The target is a bacterial protein containing a DUF4145 domain, and the binder is a helical minibinder of 93 residues.

Target sequence: MGNELKRDGIAEIISSYSCDACLRIIPIYWDIDGWTGQNVPVVNNPEMIMTVKEDFDFENVPDSIKSEIDEALDCLSVNAYHGFAALCRRSVQAICDNLGADGSTKVQNQITELLEMMGLDKEWEDMAKQIMLTGHDGAHPQLPEVNLKRASVLISLLQDLTYQLYTRPGKIKEAAKLRKEAIQKGK

Starting binder: SNADRLERTIKEALAELERHLKEDPDNEDVKENIERARQLIRDAREAKREGDKKRVKEVAKQAFPLVHYYARVAKVDSPEVRNIKRNLIIIAR

The site on the target centres on a hydrophobic patch formed by the helical residues L99, M117, M118, Y166 and P169. Around it lie the acidic D97, D102, E113 and E116, the basic K173 and K180, and a loop carrying N60 and P62. The binder covers this surface mainly with helices 3 and 4. All structures and binding effects described here are computed, not measured, and may be mistaken.

Binder P65, in helix 3, only grazes target M117. What does P65→L do?

Result: A predicted gain, and this mutant becomes the working design. L65 rests against target M118, which binder Y69 no longer touches, and binder D77 adds a hydrogen bond to target S64. Leucine probably covers the patch better than proline and also suits a helix better.

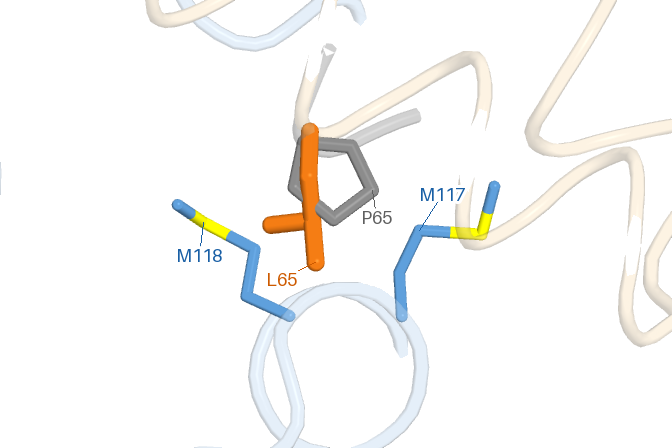
P65→L beside target M117 and M118, with the old side chain gray, the new one orange and target residues blue. Throughout, dashed lines are the polar contacts of just the one model drawn; the text follows the consensus of the predictions, so the two can differ.

One turn earlier, binder K61 lies against target M117. How does K61→Y fare?

Result: It ranks far lower than the working design, and no reliable pose emerges. A flexible, positive side chain may suit this spot near target E116 better than a ring, but there are no dependable contacts to confirm it.

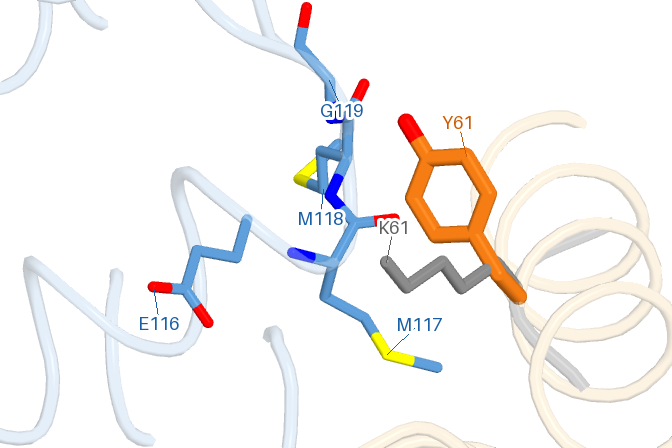
K61→Y laid onto the earlier design's pose, near target E116, M117 and M118.

Binder H68, in helix 3, sits among target L99, M118 and Y166 and hydrogen-bonds to the backbone of target L165. What follows from H68→Y?

Result: A large predicted loss. Tyrosine keeps the hydrogen bond but leaves target Y166, while binder F64, L65 and Y69 each lose a hydrophobic contact. The larger ring may push its neighbours off the surface.

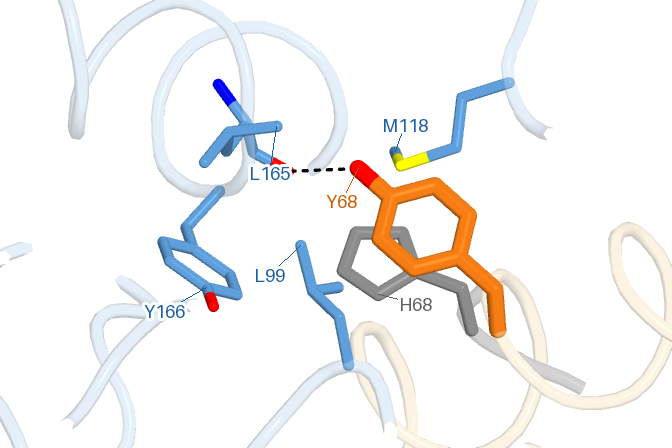
H68→Y among target L99, M118, L165 and Y166.

Next door, binder Y69 leans on target P169 and K173. Does Y69→W help or hurt?

Result: It is expected to hurt. Tryptophan stays on target P169 but gives up K173, suggesting that extra ring surface cannot replace contact with the lysine.

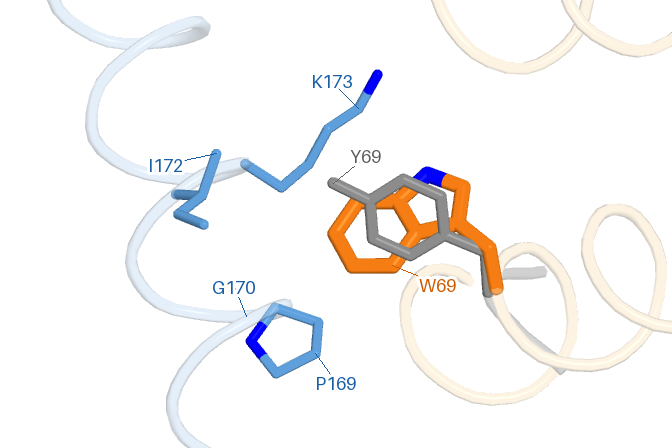
Y69→W near target P169, I172 and K173.

Binder E28, in helix 2, has no lasting contact with the target. Does E28→D matter?

Result: The mutant ranks lower. Aspartate makes no lasting contact either, so the interface offers no explanation. Its weaker preference for helices may contribute.

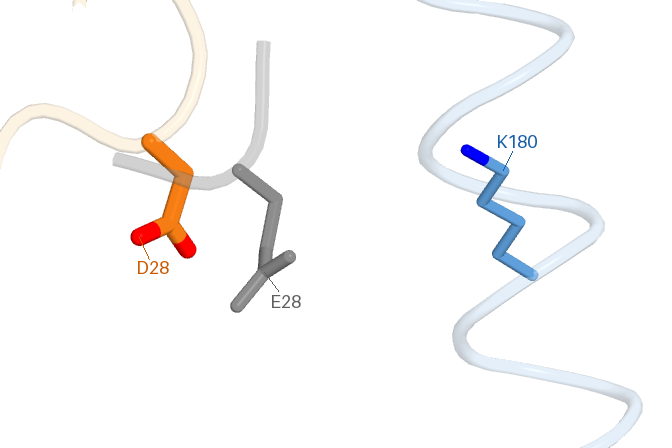
E28→D shown with target K180.

Return to binder H68, which touches target L99, M118 and Y166 and bonds to the L165 backbone. What about H68→D?

Result: It is predicted to be tolerated, ranking about the same, and the working design keeps histidine. Aspartate only brushes target L99 and M118, but binder K75 gains a salt bridge to target D63, which may compensate. This position seems to accept a smaller side chain more readily than a larger one.

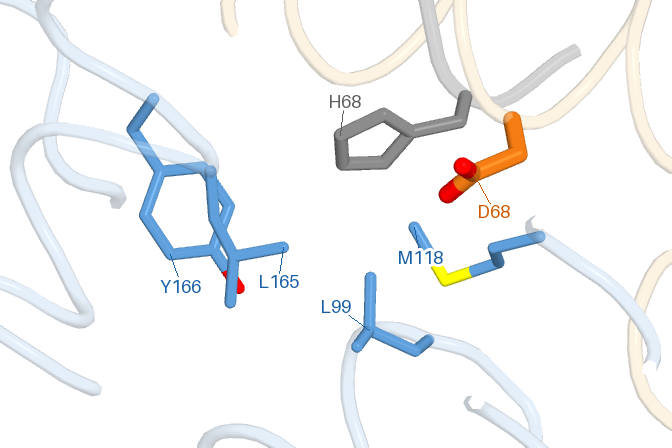
H68→D among target L99, M118, L165 and Y166.

Binder Y69 spans target P169 and K173. How does the branched side chain of Y69→I compare?

Result: It ranks far lower. Isoleucine touches target K173 but not P169, and binder D77 slips off target P62. Like tryptophan, it keeps only one partner and adds no charge pairing, though that hardly explains the size of the loss.

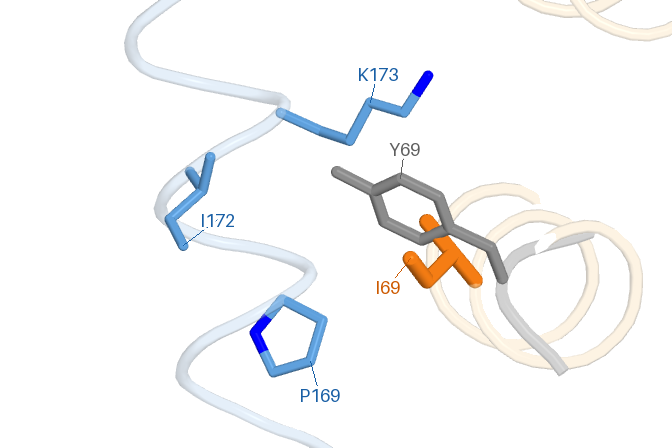
Y69→I near target P169, I172 and K173.

In the loop after helix 3, binder D77 touches target P62 and hydrogen-bonds to target S64 and N98. What happens when D77→K reverses its charge?

Result: A predicted loss. Lysine forms a salt bridge with target D63 but abandons all three earlier partners. The short aspartate's hydrogen bonds appear to be worth more than the new charge pair.

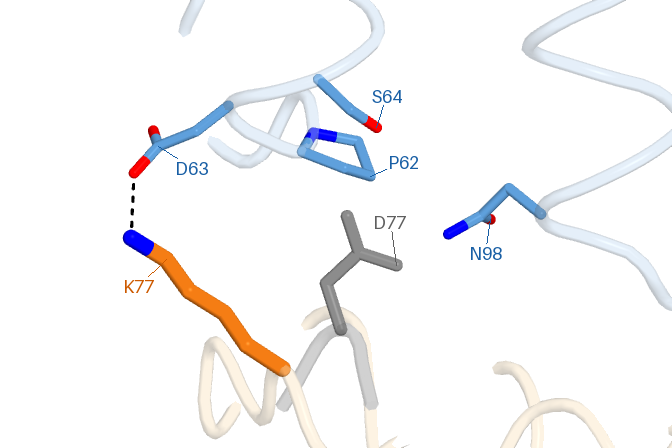
D77→K beside target P62, D63, S64 and N98.

At the binder's C-terminus, R93 lies along target E113 and forms a salt bridge with it. What is the effect of R93→V?

Result: It is predicted to be very damaging, and the binder cannot be placed with confidence. Valine has neither arginine's reach nor its charge, so the mutation probably removes an anchor.

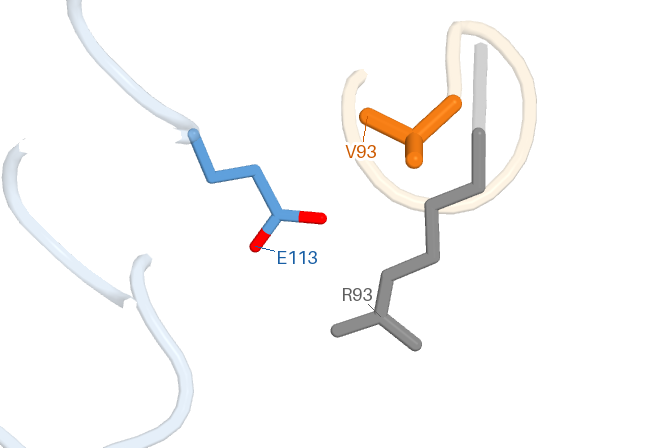
R93→V laid onto the earlier design's pose, with target E113.

Binder Y69 presents an uncharged ring to target P169 and K173. Where does Y69→E rank?

Result: It ranks higher and enters the working design. Glutamate trades the ring's packing for a salt bridge with target K173, while binder R82 loses its bridge to target D97 and gains a hydrogen bond to target S64. Matching the lysine's charge seems more useful than any nonpolar surface tried here.

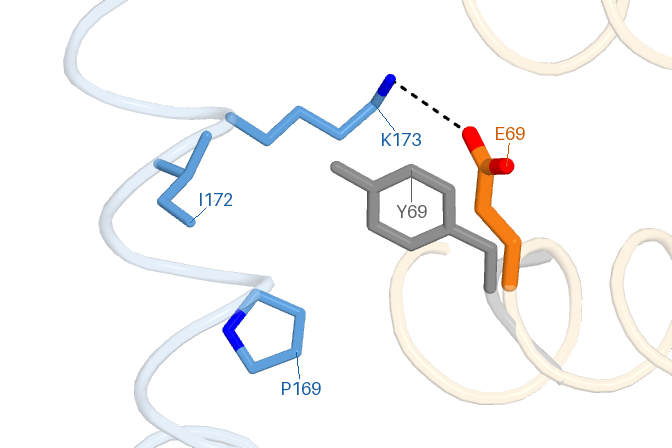
Y69→E near target P169, I172 and K173.

Binder F64, in helix 3, nestles against target L99, M117 and M118. What comes of F64→L?

Result: The mutation is expected to hurt. Leucine only skims those three residues, and binder H68 loses its hydrogen bond to target L165. Filling this space probably takes the broader ring.

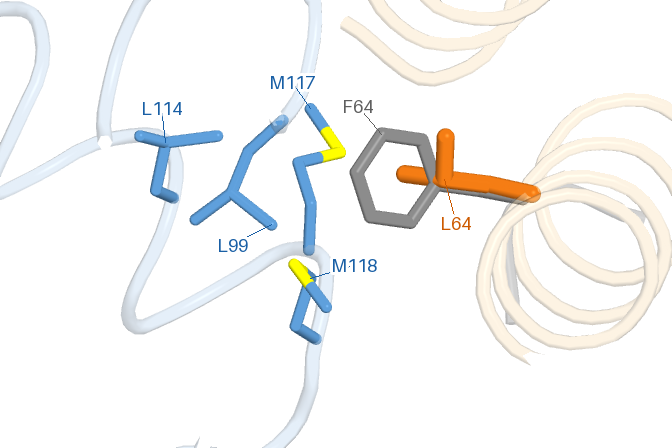
F64→L among target L99, L114, M117 and M118.

In helix 4, binder R86 lies over target G100 and D102, forming a salt bridge with the latter. What does R86→Q change?

Result: The ranking is essentially unchanged, and arginine stays. Glutamine touches both residues without the salt bridge, which suggests that the charge is dispensable.

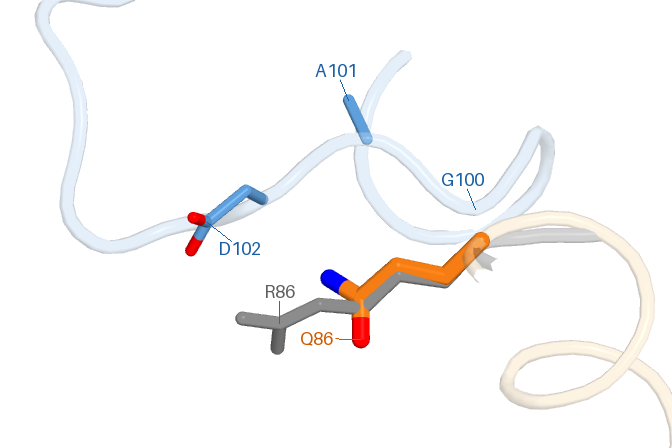
R86→Q beside target G100, A101 and D102.

Binder R72, in helix 3, now rests on target Y166 and P169. How does R72→I fare?

Result: It is predicted to be advantageous and is carried forward. Isoleucine keeps both contacts and adds target N60. Binder E32 gains a salt bridge to target K180, although binder R36 comes close to the like-charged target K173. A compact hydrophobic group likely suits the tyrosine and proline rings better than a charged one.

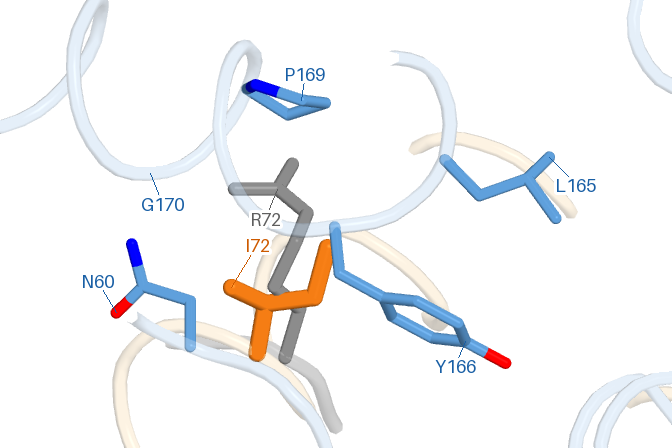
R72→I near target N60, Y166 and P169.

With binder I72 against target N60, Y166 and P169, what does I72→W bring?

Result: A large predicted loss. Tryptophan leaves target Y166 and extends to G170 and K173, and binder E32 loses its bridge to target K180. The ring is probably too bulky for the space isoleucine occupies.

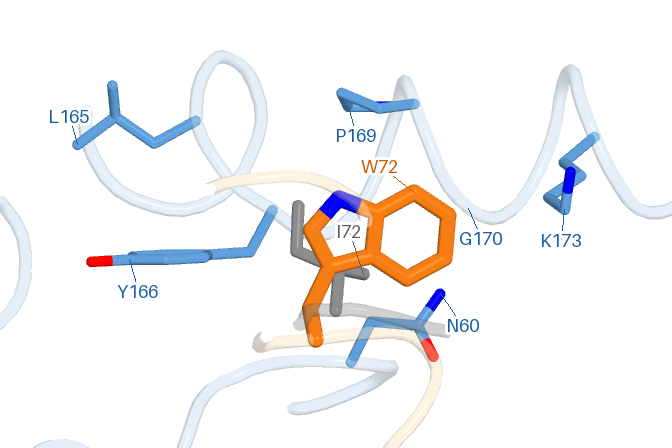
I72→W near target N60, Y166, P169, G170 and K173.

Binder R82, in helix 4, runs alongside target D97 and N98. What happens with R82→Y?

Result: The mutant ranks lower. Tyrosine shifts to target G100 and hydrogen-bonds to the backbone of target A101. Binder E69 loses its bridge to target K173 and binder D77 its bond to target S64, costs that may outweigh the new contacts.

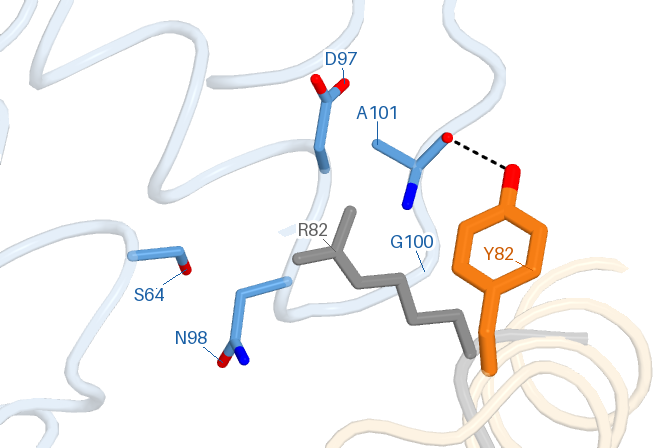
R82→Y beside target D97, N98, G100 and A101.

Binder N33, in helix 2, scarcely reaches target K173. Does N33→Q make a difference?

Result: It is predicted to be neutral and is not kept. Glutamine finds no steady partner, and binder E32 loses its bridge to target K180, so that bridge may count for little.

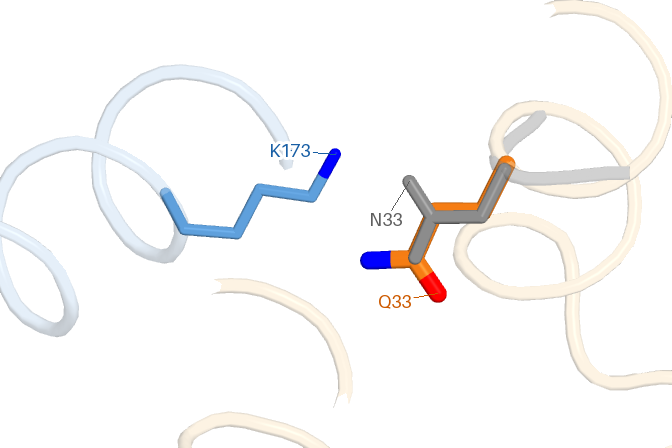
N33→Q shown with target K173.

The best design overall combines P65→L, Y69→E and R72→I. It ranks far higher than the start, and its interface is predicted with confidence.

Final binder: SNADRLERTIKEALAELERHLKEDPDNEDVKENIERARQLIRDAREAKREGDKKRVKEVAKQAFLLVHEYAIVAKVDSPEVRNIKRNLIIIAR

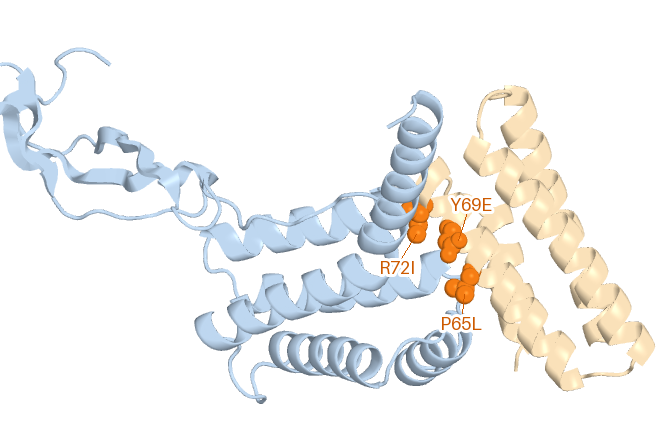
The final complex, with the target pale blue, the binder pale orange and the changed side chains L65, E69 and I72 as orange spheres.

The predictions favor a binder that covers the target's hydrophobic patch with side chains of closely matched size. On helix 3, that means phenylalanine at 64 against target L99, M117 and M118, leucine at 65 against M118, a modest side chain such as histidine at 68, and isoleucine at 72 against target Y166 and P169. Binder I89 and A92 also cover target M117, though neither is varied here.

Around the rim, the predictions favor charged binder residues: lysine at 61, glutamate at 69 for target K173, aspartate at 77 for target S64 and N98, arginine at 82 beside target D97, and arginine at 93 for target E113. Binder positions 33 and 86 tolerate glutamine. The changes to avoid are large aromatics at 61, 68, 72 or 82, tryptophan or isoleucine at 69, leucine at 64, aspartate at 28, a reversed charge at 77 and a short nonpolar residue at 93.